# Antibody Fv design against a PDZ domain-containing protein

The target is a PDZ domain-containing protein from Actinomadura: MIAMSTMKAPTTHGRIAAKYHNDWGKGPRVMSVEQGSKTAKSGLMVDDIIMKIDGKPCKTKAEMDAALADKRAGNPVSVVVDRDGRNTAFNVTLDPA

The starting Fv, with heavy (HC) and light (LC) chains each numbered sequentially: VH: QVQLVQSGGGVVQPGRSLKLSCLASGYSITDYNSNWVKQRPGRGLEWIGRIFHDGSYTHYNQDFKDRFTISRDKSKNTLYLQMNSLRPEDTAVYYCARSEDGAFSDWGQGTLVTVSS VL: DIQMTQSPSTLSASVGDRVTITCKASENIVIYLSWYQQKPGKAPKLLIYGASKLQTGVPSRFSGSGSGTDFTLTISSLQPDDFATYYCGQTFSHPRTFGQGTKVEVK

This is the structural model for those sequences.
Amino acid sequence: MIAMSTMKAPTTHGRIAAKYHNDWGKGPRVMSVEQGSKTAKSGLMVDDIIMKIDGKPCKTKAEMDAALADKRAGNPVSVVVDRDGRNTAFNVTLDPA
Amino acid sequence: QVQLVQSGGGVVQPGRSLKLSCLASGYSITDYNSNWVKQRPGRGLEWIGRIFHDGSYTHYNQDFKDRFTISRDKSKNTLYLQMNSLRPEDTAVYYCARSEDGAFSDWGQGTLVTVSS
Amino acid sequence: DIQMTQSPSTLSASVGDRVTITCKASENIVIYLSWYQQKPGKAPKLLIYGASKLQTGVPSRFSGSGSGTDFTLTISSLQPDDFATYYCGQTFSHPRTFGQGTKVEVK
Repeated sequence: MIAMSTMKAPTTHGRIAAKYHNDWGKGPRVMSVEQGSKTAKSGLMVDDIIMKIDGKPCKTKAEMDAALADKRAGNPVSVVVDRDGRNTAFNVTLDPA
Repeated sequence: QVQLVQSGGGVVQPGRSLKLSCLASGYSITDYNSNWVKQRPGRGLEWIGRIFHDGSYTHYNQDFKDRFTISRDKSKNTLYLQMNSLRPEDTAVYYCARSEDGAFSDWGQGTLVTVSS
Repeated sequence: DIQMTQSPSTLSASVGDRVTITCKASENIVIYLSWYQQKPGKAPKLLIYGASKLQTGVPSRFSGSGSGTDFTLTISSLQPDDFATYYCGQTFSHPRTFGQGTKVEVK
């Protein structure tokens, strides 16, 4: 009887809590960041263009999704953005999907 | 030394058009996002919009989107604000501004536009 | 749109006074707030960005604090050069919006 089974809900898939517009050949441009999210607290700003996640180039929303595929809520990821014409690197703590 | 020098203002009649210029020096406008800001006399600041450093996208405050167009000429290192169908409430000082870290780090001296009959 | 409300609208002060200006956002903007100084006939000048980071070349008597919806600009000891109008502006979302301004004038 004592399987010390810890019946925890599966860790939720992680996401960067923002809305995007994806220009041709550019990375996803942040159009808004969710109010109160870990994404917002991590420093993502409107108009940032996502360039890399954990060193993986991201030219599309699909490539961003692929870079996050194995990540869970609460996991950190390293993000490089184009911010006002400068590459800026920081960590984002992922929100629940 | 970063400098933004503005020109192109003046007195115009309602319904006319005007194009403002903002000449940047000390940096390339292809390296920073650029903005236009309106300030009516004795009033606060109102953001008009921004053009991205690569020129691929311009984001407008919806209050201005129908009549105002932001553009640039990379070869002249110059930003423009095209203002159409001008109204008396467009009477204001207009500033261009460079962005850094989301904030407006450097501003032009401002250009007065007066719309009256 | 995020409304930014400054208090007070006008403040009378003497050289040497500690001056405090507040800015309230209608929505949580985390720390994405800037402060600007403007003198008559001049363009605004950036003082503070990211709620508390001092722009290069700005005297250390200026400081900013706050997060979420409530933010404060403080001038620790007012100087003659500091009589001006001050604006807060949010950089969290579009459209970018500014407070209505606080005029700091000679008592």

All structures and outcomes here come from computational prediction, and none has been measured in a laboratory.

## Step 1: HC D54S and HC E100D

Pairing HC D54S in CDR-H2 with HC E100D in CDR-H3 gives a large predicted loss against the starting design, which remains the current lead. The original residues only graze target K26 and D84, respectively, yet the variant cannot be placed reliably. Such light contacts do not explain the loss, and either mutation could be responsible.

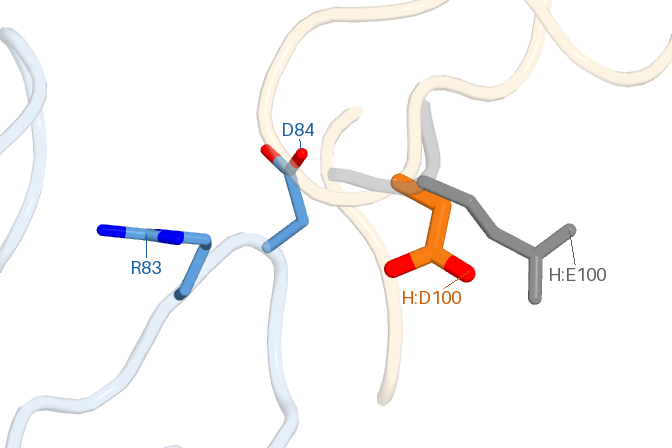
HC E100D overlaid on the earlier pose, with the old side chain gray, the new one orange, and target R83 and D84 blue. In every panel, a dashed line is a polar contact in that particular model; a bond that most other predictions lack is treated as absent in the text.

## Step 2: HC H53K

Predicted affinity is far lower with HC H53K in CDR-H2. The histidine hydrogen-bonds to target D82 and rests against D82 and G85, whereas lysine yields no dependable binding mode. A positive charge might seem suited to aspartate, but the ring's shape and bonding geometry probably matter more.

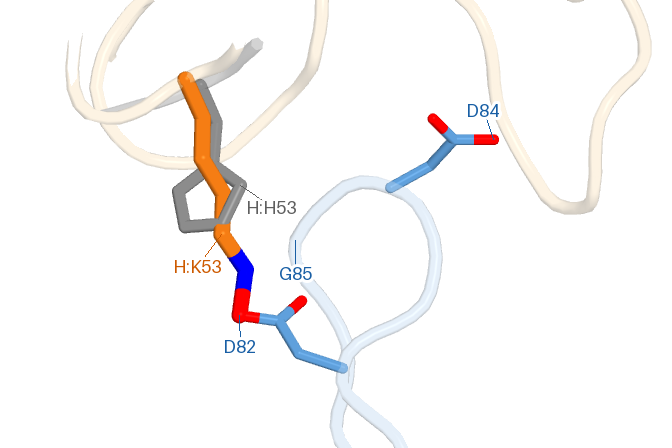
HC H53K beside target D82, D84 and G85.

## Step 3: LC Y32R

LC Y32R in CDR-L1 brings a predicted gain and becomes the current lead. Tyrosine hydrogen-bonds to the target backbone at A40, G43 and L44. Arginine keeps only the G43 bond, still lies against target G43 and M45, and approaches the like-charged target R83. These local changes do not explain the gain, though a new hydrogen bond from HC S56 to target R29 may contribute.

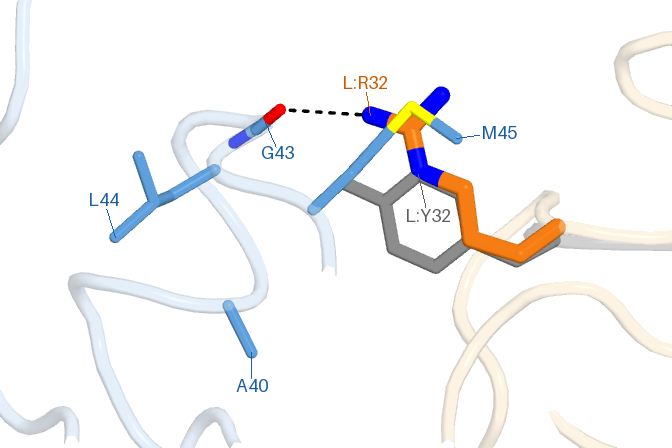
LC Y32R with target A40, G43, L44 and M45.

## Step 4: HC F52N

A large predicted loss follows HC F52N in CDR-H2. Phenylalanine lies across target R29, D47 and I49, and with asparagine the complex has no trustworthy arrangement. A small polar amide probably cannot cover these strand residues as the broad ring does.

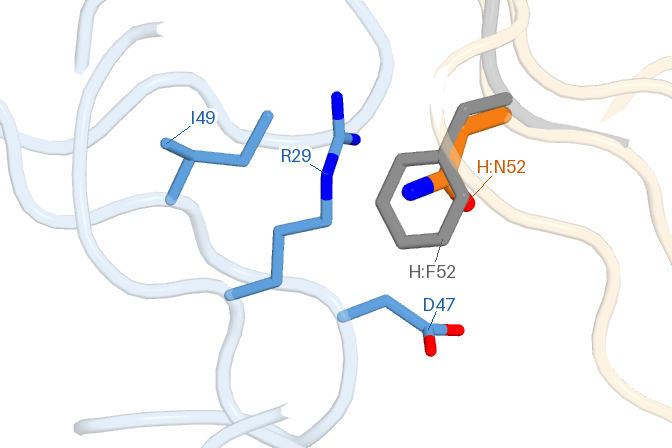
HC F52N overlaid on the earlier pose, near target R29, D47 and I49.

## Step 5: HC G102M and LC V30W

Together, HC G102M in CDR-H3 and LC V30W in CDR-L1 lower predicted affinity sharply. In the current lead, the glycine backbone hydrogen-bonds to target D84 and the valine sits against target A40. The variant finds no convincing fit. Either larger side chain could crowd the interface, and this step cannot separate them.

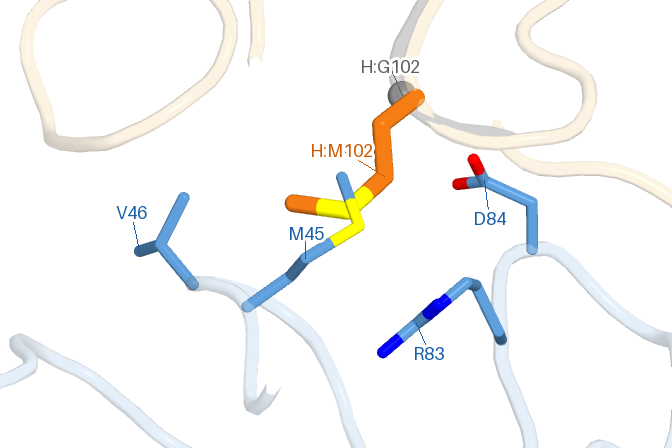
HC G102M overlaid on the earlier pose, among target M45, V46, R83 and D84.

## Step 6: HC G102E

On its own, HC G102E produces a large predicted loss. The arrangement in which glycine bonds to target D84 gives way to an uncertain one. Both replacements at this position add a side chain, so lack of room is a plausible cause, and glutamate may also be repelled by target D47 and D84.

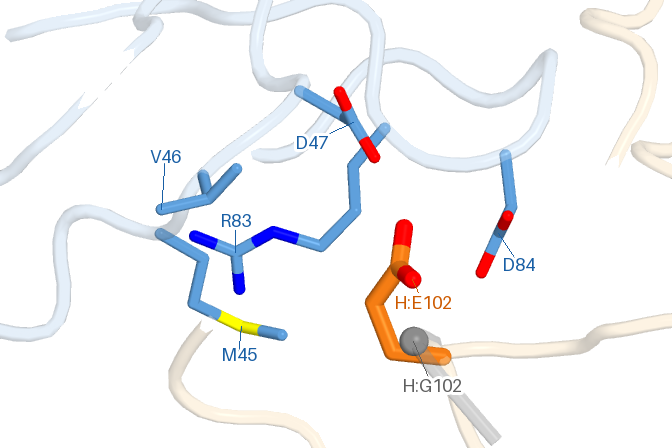
HC G102E amid target M45, V46, D47, R83 and D84.

## Step 7: LC R32N

LC R32N leaves predicted affinity about the same, so arginine stays. Asparagine gives up the hydrogen bond to target G43 and only brushes M45, but it also removes a positive charge near target R83. These effects may offset each other, and arginine's particular contacts appear dispensable.

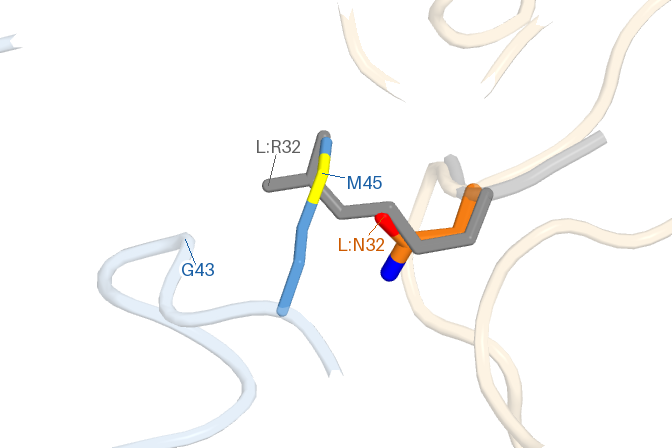
LC R32N next to target G43 and M45.

## Step 8: HC F52M

With HC F52M, predicted affinity is much lower. Methionine keeps the contact with target R29 but loses those with D47 and I49. New hydrogen bonds elsewhere do not compensate: HC H59 to target D47, LC E27 to target Q35, and LC R32 to the target A40 backbone. Hydrophobicity alone seems insufficient without the flat ring.

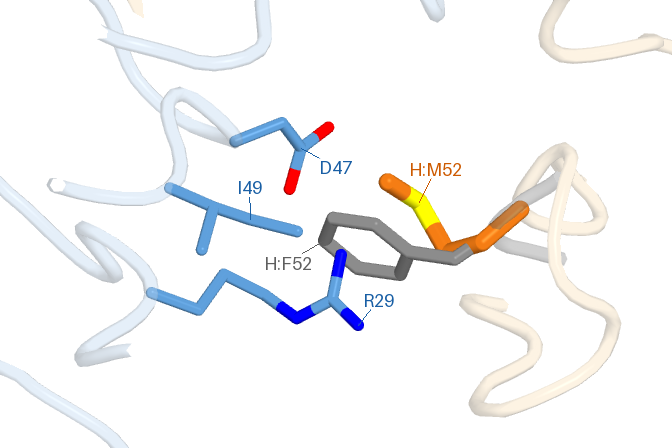
HC F52M facing target R29, D47 and I49.

## Step 9: LC R32I

The result of LC R32I is a large predicted loss. Where arginine engages target G43 and M45, isoleucine leaves the Fv without a reliable placement. Tyrosine, arginine and asparagine all offer polar groups, so a purely nonpolar, beta-branched side chain may suit this exposed target backbone poorly.

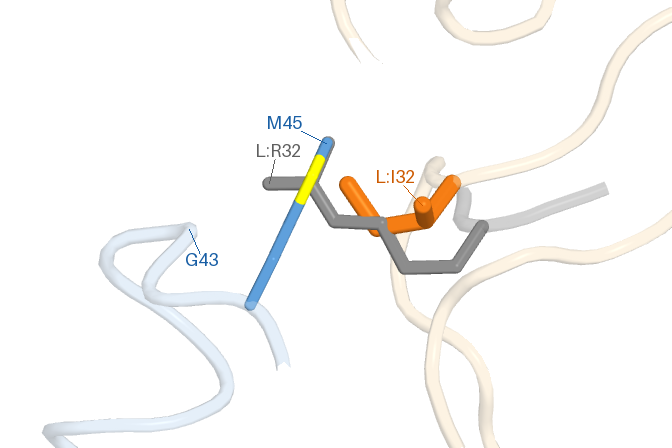
LC R32I beside target G43 and M45.

## Step 10: LC R96P

Predicted affinity is essentially unchanged by LC R96P in CDR-L3, and the mutation is not kept. The salt bridge to target D47 disappears, and proline makes no lasting contact. HC R50 also stops packing against that aspartate, while LC E27 gains a hydrogen bond to target Q35. The LC salt bridge therefore looks replaceable.

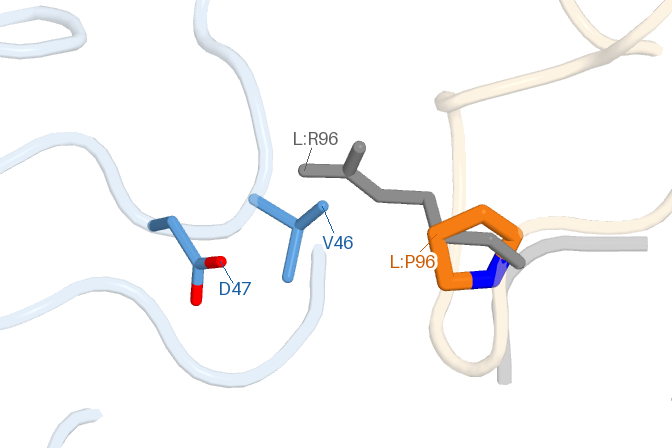
LC R96P near target V46 and D47.

## Step 11: HC S56Y and HC D101G

Combining HC S56Y in CDR-H2 with HC D101G in CDR-H3 causes a steep predicted loss. Beforehand, the serine hydrogen-bonds to target R29 and the aspartate's backbone to target D84; afterwards, the binding mode is unresolved. Tyrosine may be too bulky, or glycine may loosen CDR-H3, but neither is tested alone.

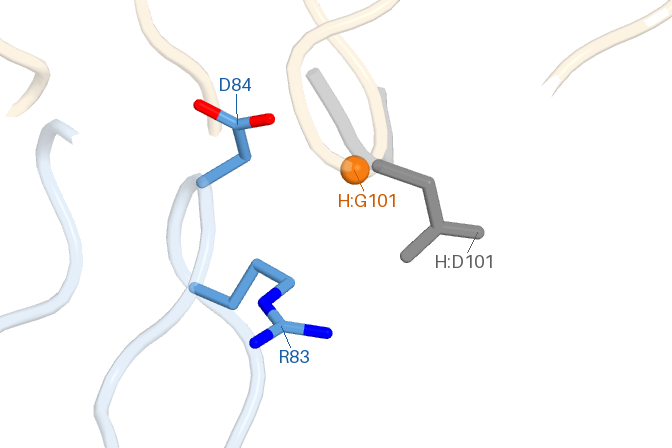
HC D101G with target R83 and D84.

## Step 12: HC Y57G and HC S99A

Combining HC Y57G in CDR-H2 with HC S99A in CDR-H3 gives a predicted gain, and both enter the current lead. Glycine gives up tyrosine's contacts with target H21 and R29, while alanine sits against target D84 as serine does.

Elsewhere, LC E27 gains a hydrogen bond to target Q35, HC D54 nears the like-charged target D82, and HC R50 loses its packing against target D47. This mixed picture neither explains the gain nor singles out one mutation.

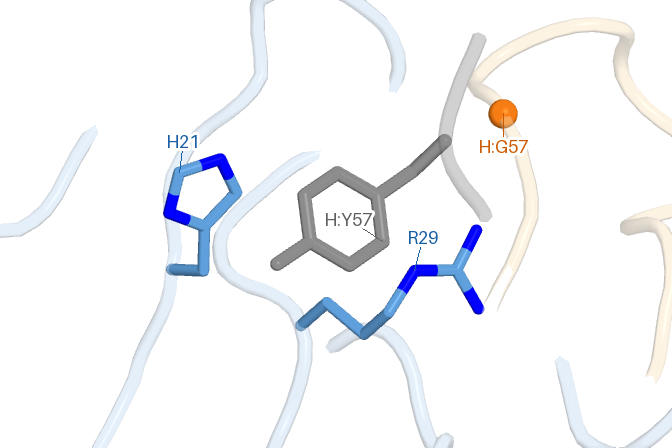
HC Y57G alongside target H21 and R29.

## Step 13: HC S56G

Predicted affinity is higher with HC S56G, which is carried forward. Serine's hydrogen bond to target R29 goes, and glycine only skims target W24 and R29. However, HC F52 now rests against target I49 and HC R50 against target D47, and HC D54 is no longer close to target D82.

The costs include the HC R50 salt bridge to target D84 and the LC E27 bond to target Q35. A more pliable CDR-H2 may let the neighbouring side chains settle better.

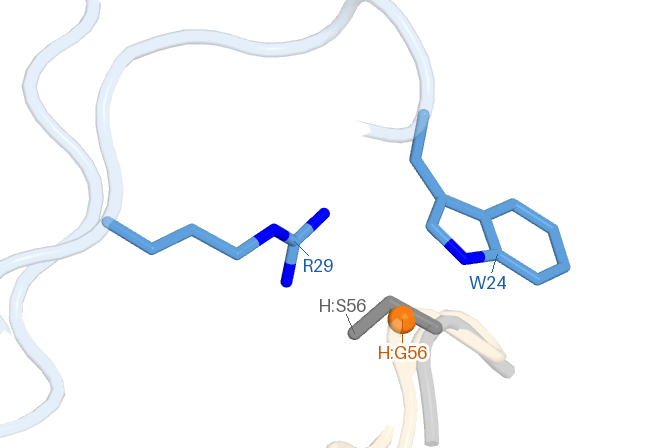
HC S56G near target W24 and R29.

## Step 14: HC G55N

HC G55N in CDR-H2 makes no appreciable difference to predicted affinity, and glycine is retained. A faint contact with target W24 gives way to a hydrogen bond to target D23, and LC E27 meets target Q35. HC D54 loses its salt bridge to target K26, possibly cancelling any benefit.

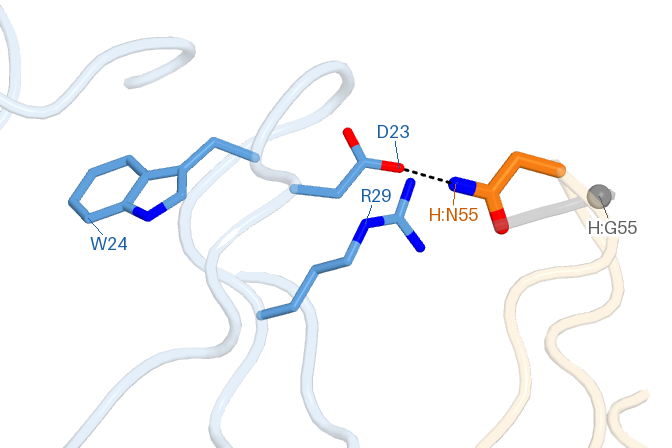
HC G55N with target D23, W24 and R29.

## Step 15: HC Y32K

After HC Y32K in CDR-H1, predicted affinity holds roughly level and the current lead stands. Tyrosine lies against target R86 and hydrogen-bonds to it, whereas lysine merely puts a like charge nearby. That an apparently unfavourable swap is tolerated suggests this contact contributes little.

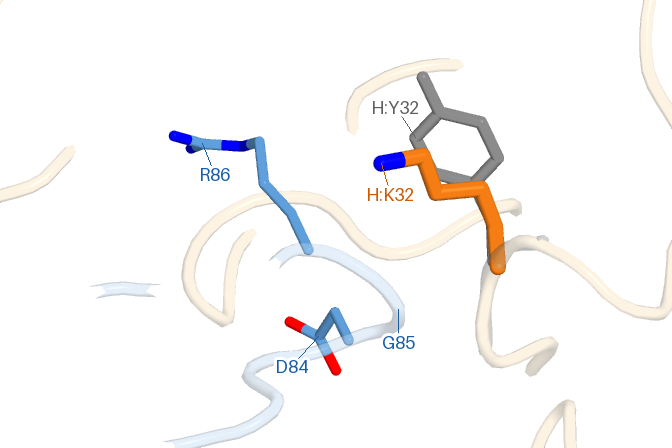
HC Y32K beside target D84, G85 and R86.

## Step 16: HC F52E and HC D101T

HC F52E with HC D101T leads to a large predicted loss. The current lead has the ring across target R29, D47 and I49 and the HC D101 backbone bonded to target D84, but the variant has no credible docking. Glutamate near target D47 is a likely culprit, given the other HC F52 replacements, although threonine may contribute.

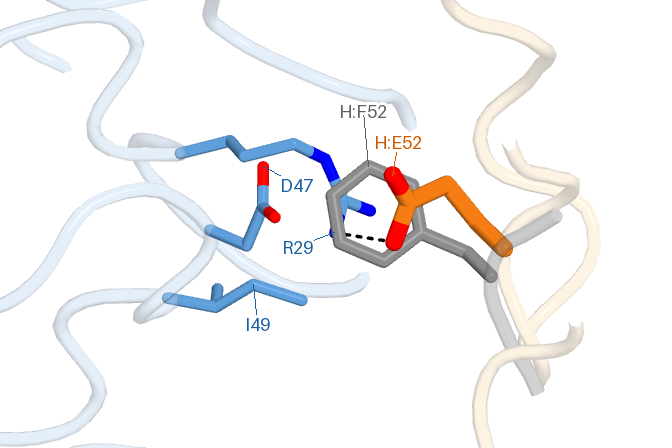
HC F52E facing target R29, D47 and I49.

## Step 17: HC A99N

HC A99N is about neutral for predicted affinity, so alanine remains. Asparagine rests against target D84, as alanine and serine do. The position appears to accept small side chains whether or not they are polar.

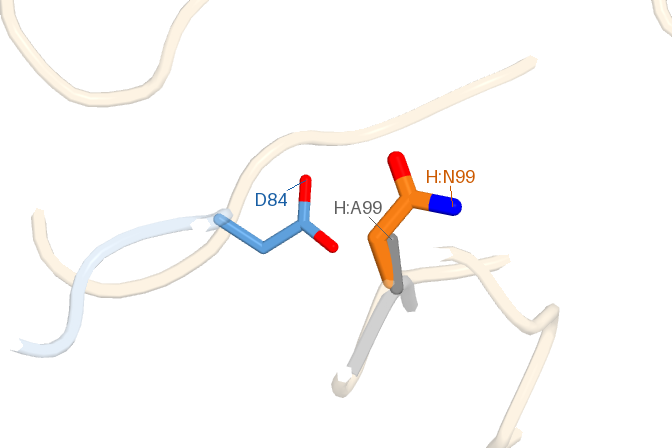
HC A99N next to target D84.

## Step 18: LC H94L

Predicted affinity falls a long way with LC H94L in CDR-L3, which is not adopted. Histidine touches target V46 and D47 and hydrogen-bonds to the latter, while leucine keeps only the V46 contact. New bonds from LC R32 to the target backbone at A40 and L44, and packing of HC D54 against target K26, do not make up for it. The polar contact with target D47 is probably what matters.

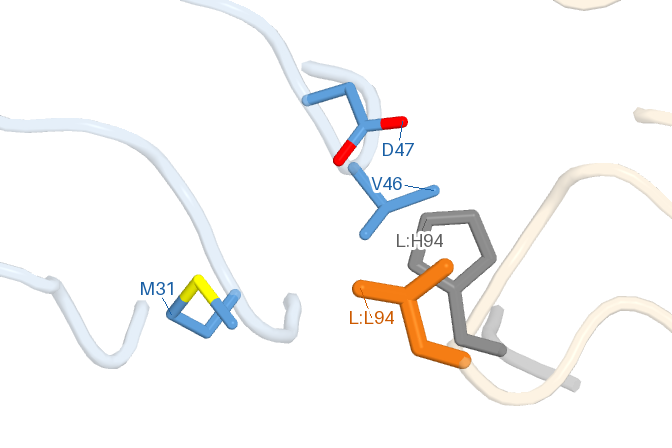
LC H94L among target M31, V46 and D47.

## The design with HC S56G, HC Y57G, HC S99A and LC Y32R

The best design overall comes from step 13. It has a confidently modelled interface and far higher predicted affinity than the starting Fv.

Its sequence: VH: QVQLVQSGGGVVQPGRSLKLSCLASGYSITDYNSNWVKQRPGRGLEWIGRIFHDGGGTHYNQDFKDRFTISRDKSKNTLYLQMNSLRPEDTAVYYCARAEDGAFSDWGQGTLVTVSS VL: DIQMTQSPSTLSASVGDRVTITCKASENIVIRLSWYQQKPGKAPKLLIYGASKLQTGVPSRFSGSGSGTDFTLTISSLQPDDFATYYCGQTFSHPRTFGQGTKVEVK

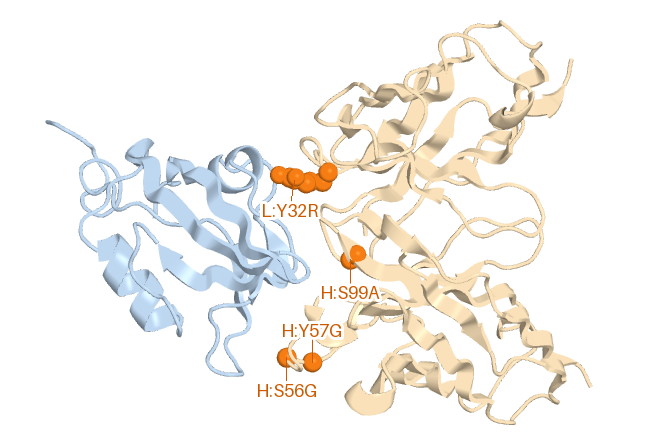
The whole final complex, with the target pale blue, the binder pale orange, and side chains that differ from the start as orange spheres.

## What the predictions favor for this target

The predictions favor an aromatic ring at HC F52, covering target R29, D47 and I49, and histidines at HC H53 and LC H94, bonding to target D82 and D47. They also favor keeping HC D101 and HC G102, whose backbones hold target D84, though HC D101 is only changed in pairs. The contacts of HC N33 with target D84 and HC R50 with target D47 remain untested by mutation.

Small residues are preferred nearby: glycine at HC 56 and, on joint evidence only, glycine at HC 57 with alanine at HC 99. LC 32 does best with polar arginine or asparagine. HC 32, HC 55, HC 99 and LC 96 each tolerate a substitution with little predicted effect.

The changes to avoid are removing the ring at HC 52, replacing either of those histidines, adding bulk or negative charge at HC 102, and placing a branched hydrophobic residue at LC 32. In these models, extra hydrogen bonds elsewhere do not rescue lost contacts around target D47.